Interviewer: The target is a GntR-family transcriptional regulator from Catonella, possibly just one domain: MAWSLDEGLPIYPQLMDEIRRRIVTEVYKAGDRIPSVRELAAEAEVNANTMQKALSELEREELLVTMRSTGRTVTQDVEKIKGTKKTMAEREISRCMTYMRELGYSMEEIQNLIANYKA

The starting design is a nanobody, numbered sequentially along its chain: QVQLQESGGGLVQAGGSLRLSCATSTHNLSRYDMAWFRQAPGKEREFVAVLWSRIDIADYANSVKNRFTISRDNAKNTVYLQMNSLKPEDTAVYYCAASPVGLLFSGTLGYDNWGQGTQVTVSS

Here is the predicted structure of the unmutated complex.
């Protein structure tokens, strides 16, 4: 699976967000083992230490769980996964709204653009 | 919130070095992810370097990797950017920024707290 990292931006948060995305879109399903640090670092073409730090942070957030016998797995707490998905969506909405207000759009205009939007 | 003041900019010949300083009003740098950004005339502000305080690692834009080093002195509550092997394309106003640890957006750092900037000019 390809990684789409922007080398002009900090790598660390991009690693965490891609793994979060894989979890919330069920590329990695609840309870599933994820690839090793070495495999993920090779796939992303990043330093293994940076990948390790990213995975450890996701463990601190309780999105990943490490068990001696099973390695690193996605949490079975589906409410945690749903909460992560919601937080990611709210972050994108906030980013979008901020920029549109900078362009001078009113809330009513934004609502109309959204209502008429076609993917 | 935290007050930031950059210093150390100036005129330098290509290949030269400068060290930028960012004096902070905080008593605890470890509560912040400190970063440097830069803006050349007519261009958008771009990321240069960040020090991720919780995990104690530095992260760099590819264009400055292996030439620039971000560091800090916790006793002086000061962050540094050591810039070596400077190129004319490094000419910009350099800004220090702070964000409380744990506030992250993918790829685009949501920094709300900035210094006033210091000019770096690299002559060919």
């Amino acid at each position: 699976m390809a990684w789409s990292l922007d080398e002009g931006l900090p790598i660390y948060p991009q690693l965490m967000d891609e793994i979060r995305r894989r979890i919330v879109t069920e590329v990695y399903k609840a309870g599933d083992r994820i690839p090793s640090v070495r495999e993920l670092a090779a796939e992303a073409e990043v330093n293994a230490n940076t990948m390790q730090k990213a995975l450890s942070e996701l463990e601190r957030e309780e999105l990943l769980v490490t068990m001696r016998s099973t390695g690193r797995t996605v949490t079975q707490d589906v409410e945690k996964i749903k909460g992560t998905k919601k937080t990611m969506a709210e972050r994108e909405i906030s980013r979008c709204m901020t920029y549109m207000r900078e362009l001078g759009y009113s809330m009513e205009e934004i609502q109309n653009l959204i209502a008429n939007y076609k993917a | 919130q935290v007050q930031l003041q950059e210093s150390g900019g100036g005129l330098v010949q290509a290949g030269g070095s400068l060290r930028l300083s960012c004096a902070t009003s905080t008593h605890n740098l470890s509560r912040y992810d400190m970063a440097w950004f830069r803006q050349a005339p007519g261009k958008e502000r771009e990321f240069v370097a960040v020090l991720w305080s919780r995990i104690d690692i530095a992260d760099y834009a590819n264009s400055v990797k292996n030439r620039f080093t971000i560091s800090r002195d916790n006793a002086k509550n000061t962050v540094y950017l050591q810039m070596n092997s400077l190129k004319p394309e490094d000419t910009a106003v350099y800004y220090c920024a702070a964000s409380p640890v744990g506030l992250l957006f993918s790829g685009t750092l949501g920094y709300d707290n900035w210094g006033q900037g210091t000019q770096v000019t690299v002559s060919s």

How does it sit?

Designer: All structures and binding changes here are computed, not measured. The binder's F47, V50, W52 and L109 gather around target P10, with W52 also against Y12 and P13. Binder D59 hydrogen-bonds to the backbone of target I11 and Y12, while framework residues A61 and N62 meet G8 and E7. In CDR2, I55 and I57 lean on the target's helical K53, and R54 forms a salt bridge with E57.

Interviewer: Does L104F/S106G, in CDR3, bind more tightly than the start?

Designer: No, it is predicted to bind far less tightly. Binder L104 grazes target Y12, M16 and R91, and S106 hydrogen-bonds to D17. Glycine cannot make that side-chain bond and phenylalanine adds bulk, but the variant has no reliable pose to show which matters.

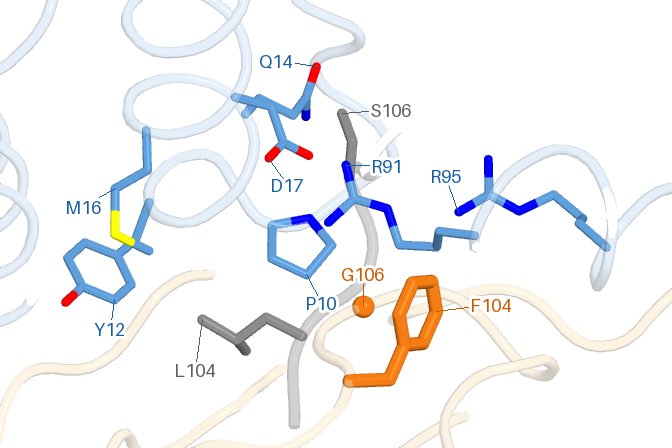
L104F/S106G overlaid on the earlier pose near target Y12, M16, D17 and R91, with old side chains gray, new ones orange and target residues blue. In every panel, a dashed line is a polar contact in that particular model; the text follows the consensus of the predictions, so the two can differ.

Interviewer: Sort W52Y/S106G into a bin: stronger, weaker or unchanged.

Designer: A much weaker predicted binder, with no convincing placement. Tyrosine offers a smaller ring to target P10, Y12 and P13, and the bond to D17 is again sacrificed. Either mutation could be responsible.

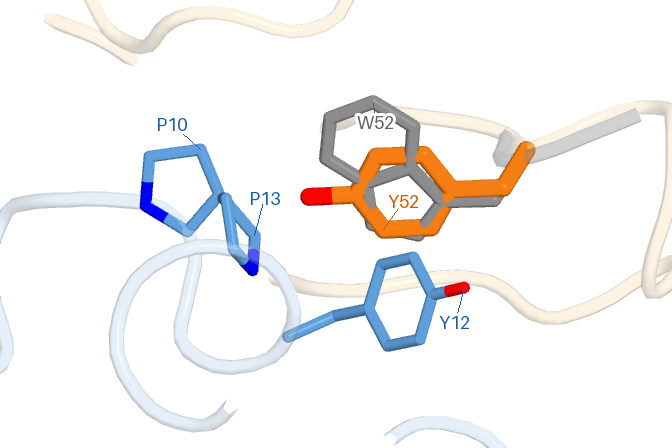
W52Y overlaid on the earlier pose beside target P10, Y12 and P13.

Interviewer: Suppose we swap in R31S, in CDR1. Is that an upgrade?

Designer: Yes, a predicted upgrade, and it becomes the working design. Neither arginine nor serine keeps a steady hold on the target here, so contacts don't explain the gain.

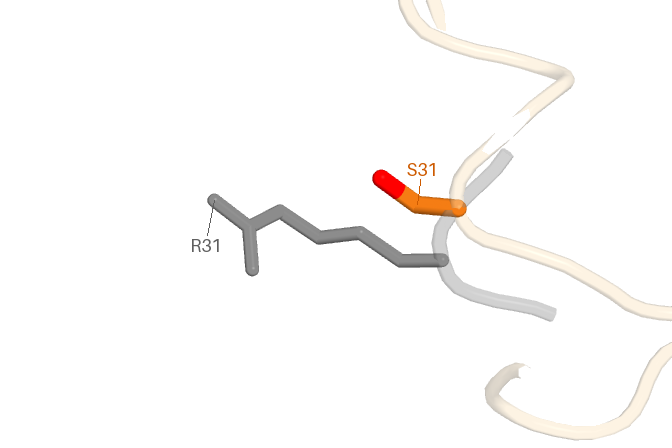
R31S, with no target residue close enough to draw.

Interviewer: Would S99R, in CDR3, make a stronger or weaker candidate?

Designer: Far weaker, the prediction suggests. Binder S99 has no lasting target contact, yet arginine leaves the docking uncertain. Perhaps its long, charged side chain disturbs the loop's shape.

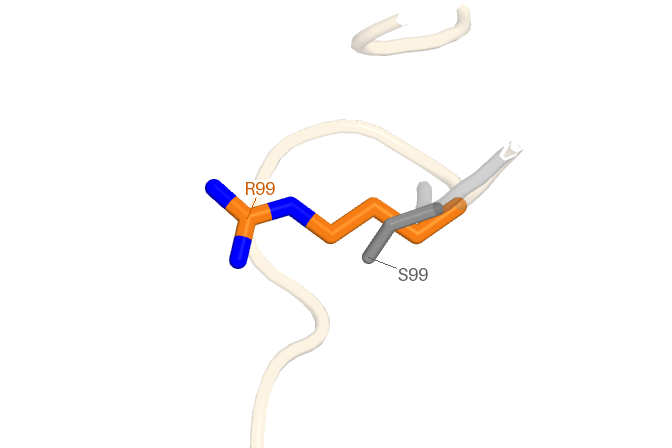
S99R overlaid on the earlier pose, with no target residue close enough to draw.

Interviewer: What does R54L/I57P/L104F do to affinity?

Designer: It sharply lowers predicted affinity, and no dependable pose emerges. Leucine cannot keep binder R54's salt bridge to target E57. Proline constrains the backbone where I57 meets K53, and phenylalanine enlarges L104, which now rests on Y12, P13 and M16. Their effects can't be separated.

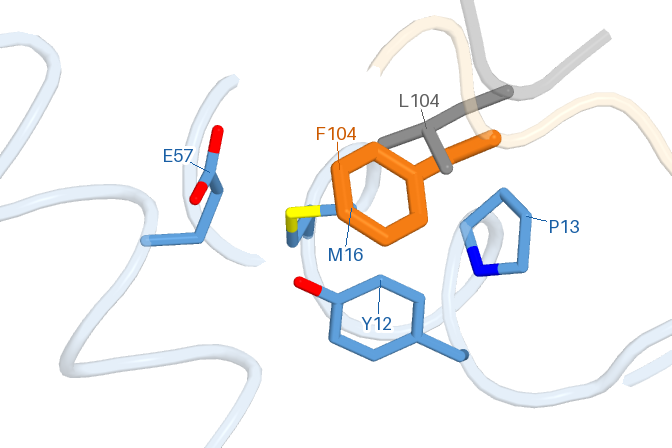
L104F overlaid on the earlier pose near target Y12, P13, M16 and E57.

Interviewer: What happens with R54E/T108Y?

Designer: Binding probably deteriorates badly, going by the prediction. Binder R54 pairs with target E57 despite lying against the like-charged R60. Glutamate engages neither, plausibly because E57 repels it. CDR3 position 108 stays off the target either way, so I suspect the lost salt bridge, though it isn't isolated.

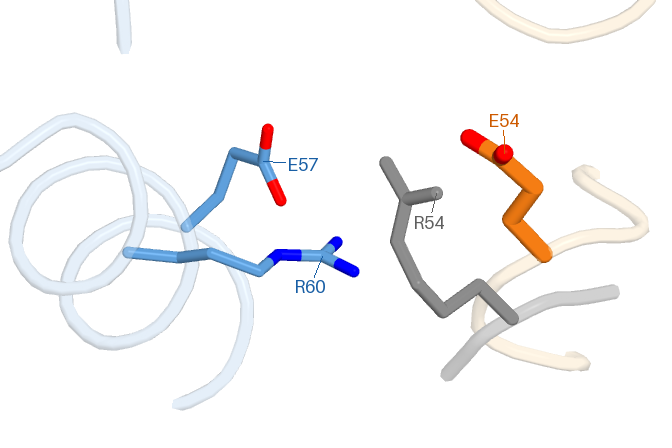
R54E with target E57 and R60.

Interviewer: Does S106F bind more tightly than the working design?

Designer: No, far less tightly in the model. Binder S106 sits against target L9 at this step, and phenylalanine yields no trustworthy pose. A large, rigid ring may not fit there.

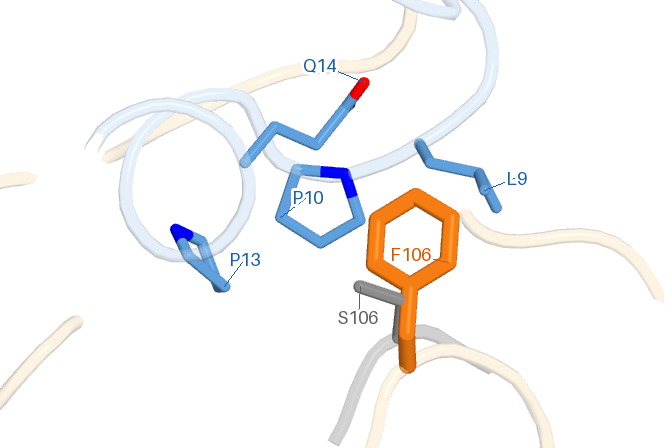
S106F overlaid on the earlier pose near target L9, P10, P13 and Q14.

Interviewer: Which bin for I57L/Y111F?

Designer: Stronger predicted binder, so both mutations carry forward. Leucine keeps the contact with target K53 and adds Y12, perhaps because its branching reaches the ring better. Binder I55 gains a backbone hydrogen bond to K53 and L109 settles on P10, while L104 leaves Y12 and P13. CDR3 position 111 has no steady contact before or after, but an indirect contribution remains possible.

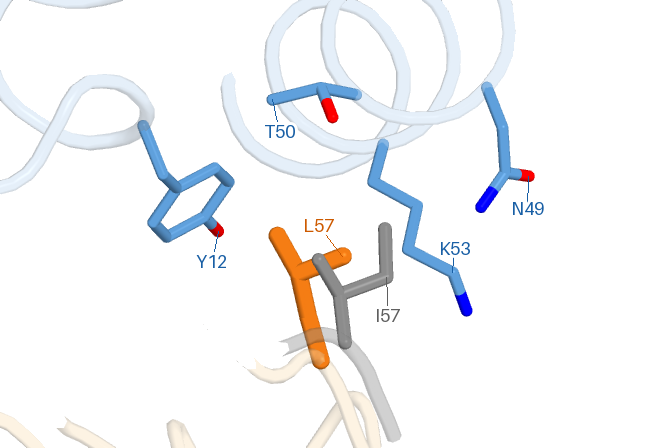
I57L among target Y12, N49, T50 and K53.

Interviewer: Would L103E/L104P/S106L, all in CDR3, be an upgrade?

Designer: Yes, a computed upgrade, giving a new working design. Position 103 stays clear of the target, and P104 now grazes target R91. Binder S106, currently bonded to D17 and resting on R91, becomes a leucine that only brushes R91 and R95. Meanwhile, binder F105 replaces L109 on target P10. A reshaped loop may help by putting an aromatic ring on that proline, but no single mutation can claim the gain.

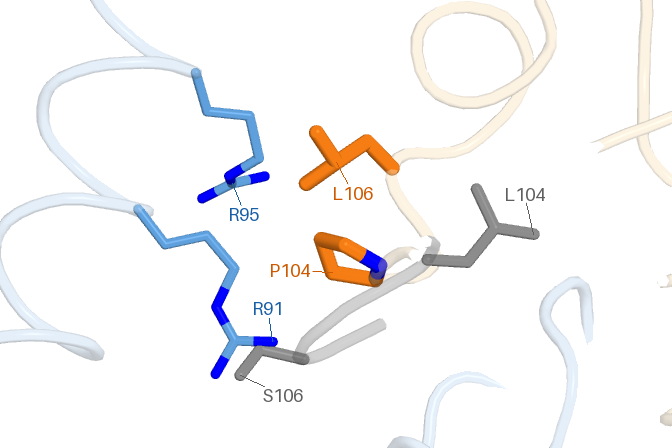
S106L and L104P near target R91 and R95, with the old binder overlaid on the new pose.

Interviewer: Is W52M/L109V a stronger or weaker candidate?

Designer: Much weaker, it seems, with no settled pose predicted. Methionine lacks the flat face that binder W52 presents to target P10, Y12 and P13. Valine also shortens L109, which now touches target T98. Both could cost packing.

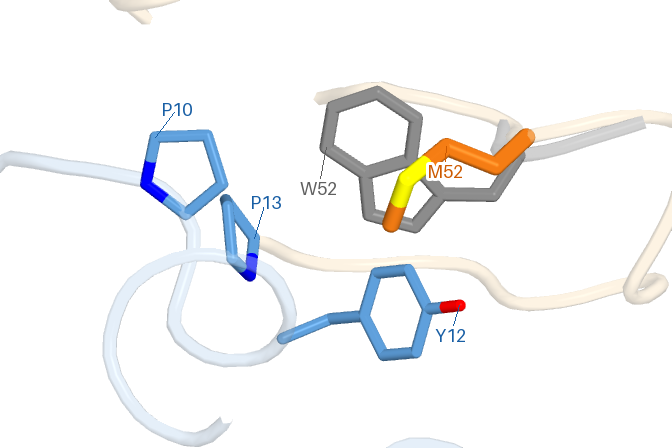
W52M overlaid on the earlier pose beside target P10, Y12 and P13.

Interviewer: What does D59L/L106M do to affinity?

Designer: Predicted affinity drops steeply, and the placement becomes unreliable. Leucine cannot accept the hydrogen bonds that binder D59 takes from the backbone of target I11 and Y12. Binder L106 only skims R91 and R95, making D59L the likelier cause, though unproven.

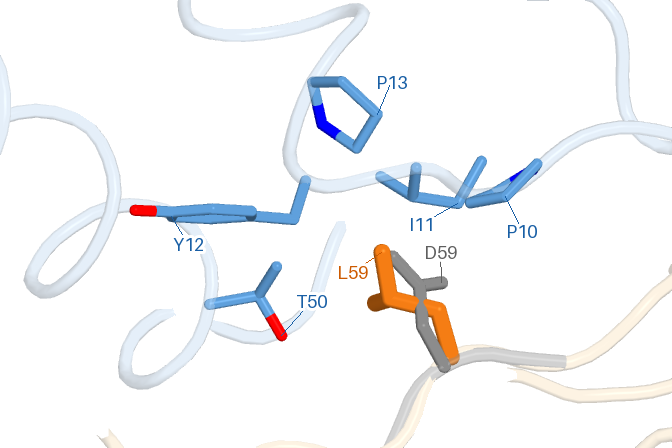
D59L overlaid on the earlier pose near target P10, I11 and Y12.

Interviewer: What happens with W52Y/D56V, both in CDR2?

Designer: Binding probably deteriorates, the model says. Tyrosine keeps target Y12 but loses P10 and P13, and binder F105 also comes off P10. Position 56 just grazes target K53 as either residue. The smaller ring seems to cover too little, although removing a negative charge near K53 could also count.

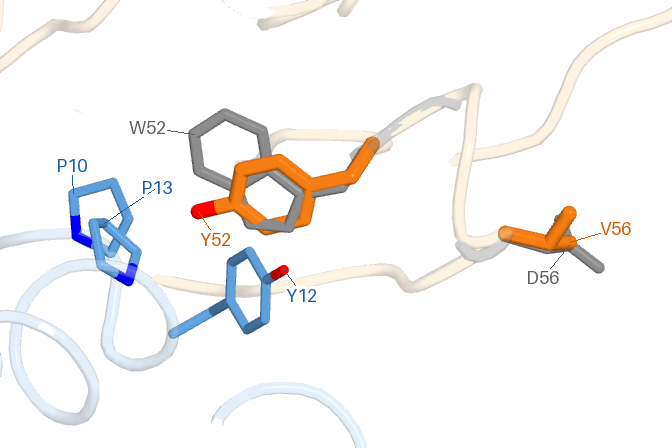
W52Y with target P10, Y12 and P13.

Interviewer: Does D56N/L57W bind more tightly?

Designer: No, it is expected to bind much less tightly. Tryptophan keeps target K53 and reaches N49 and T50, but gives up Y12. Binder N56 drifts away, and I55 loses its packing and hydrogen bond with K53, while L106 closes on R95. The bulky ring may displace its neighbours at a cost the new contacts don't repay.

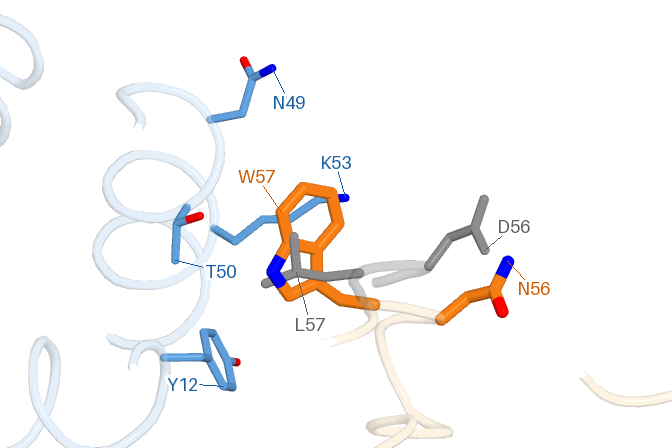
L57W/D56N near target Y12, N49, T50 and K53.

Interviewer: And which bin for W52Q?

Designer: A far weaker predicted binder, without a credible pose. This step changes W52 alone, and suggests that a flexible, polar side chain cannot replace its broad ring against target P10, Y12 and P13.

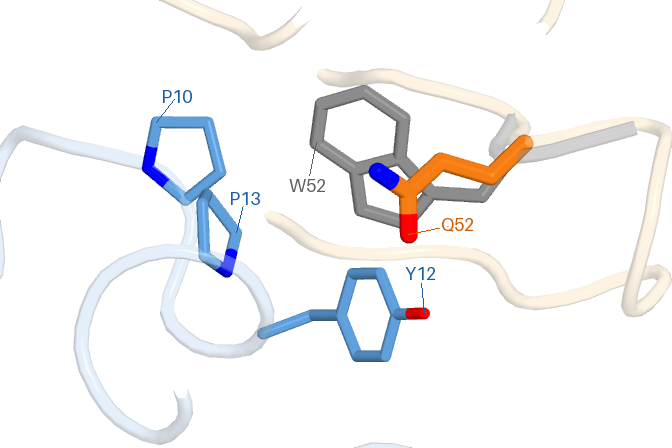
W52Q overlaid on the earlier pose beside target P10, Y12 and P13.

Interviewer: Suppose we swap in L57K/D59S/F105L. An upgrade?

Designer: No, a large predicted downgrade, with no clear docking. Lysine puts a positive charge beside target K53, serine may be too short to reach the I11 and Y12 backbone, and leucine removes the ring on P10. Any of these might contribute.

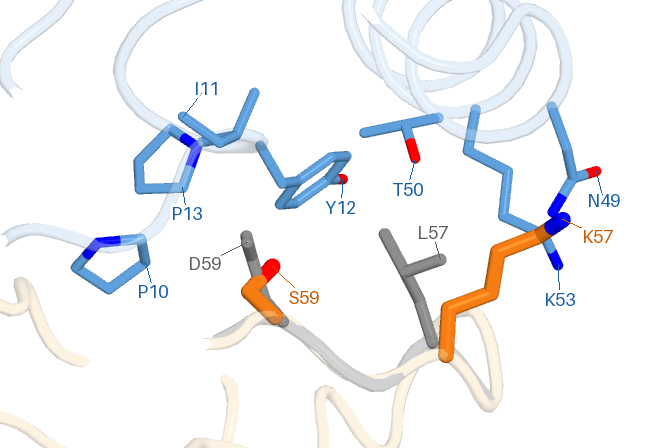
D59S/L57K overlaid on the earlier pose near target I11, Y12 and K53.

Interviewer: Would V50M/I55E/L57N, in CDR2, be stronger or weaker?

Designer: Far weaker, it appears, and the model finds no firm pose. Methionine lengthens a residue already touching target P10, while glutamate and asparagine make the hydrophobic pair on Y12 and K53 polar. Lost packing is plausible, but I can't apportion it.

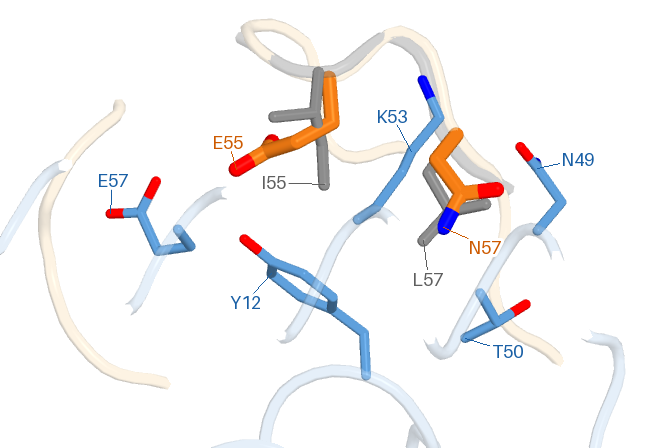
I55E/L57N overlaid on the earlier pose near target Y12, K53 and E57.

Interviewer: Which design comes out best overall?

Designer: The one carrying R31S/I57L/L103E/L104P/S106L/Y111F: QVQLQESGGGLVQAGGSLRLSCATSTHNLSSYDMAWFRQAPGKEREFVAVLWSRIDLADYANSVKNRFTISRDNAKNTVYLQMNSLKPEDTAVYYCAASPVGEPFLGTLGFDNWGQGTQVTVSS

It is predicted to bind far better than the start, with moderate confidence in its interface.

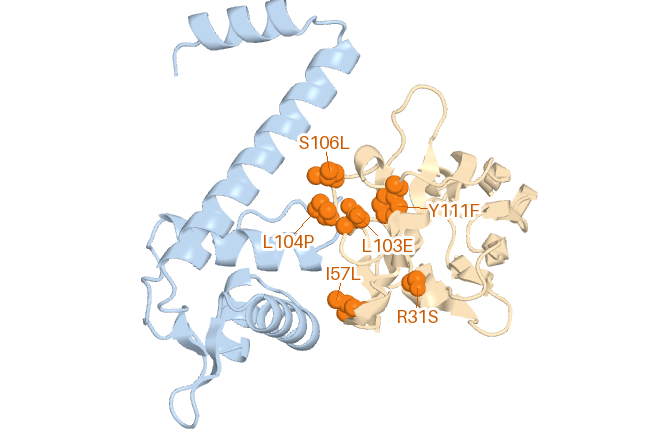
The whole final complex, with the target pale blue, the binder pale orange and side chains differing from the start as orange spheres.

Interviewer: What does this target want from a binder?

Designer: The predictions favor a hydrophobic cradle around target P10, formed by binder F47, V50, W52 and F105, with tryptophan at 52 also covering Y12 and P13. They favor medium-sized aliphatic residues, I55 and L57, against target Y12 and K53. The best design also keeps its polar anchors: D59 on the I11 and Y12 backbone, N62 on target E7, and R54 paired with E57. Binder L109 adds packing on target T98.

They argue against replacing W52, or putting phenylalanine at 106 or arginine at 99. Less certainly, since those mutations come in combinations, avoid removing the charge at 54 or 59, or making 57 bulky or polar.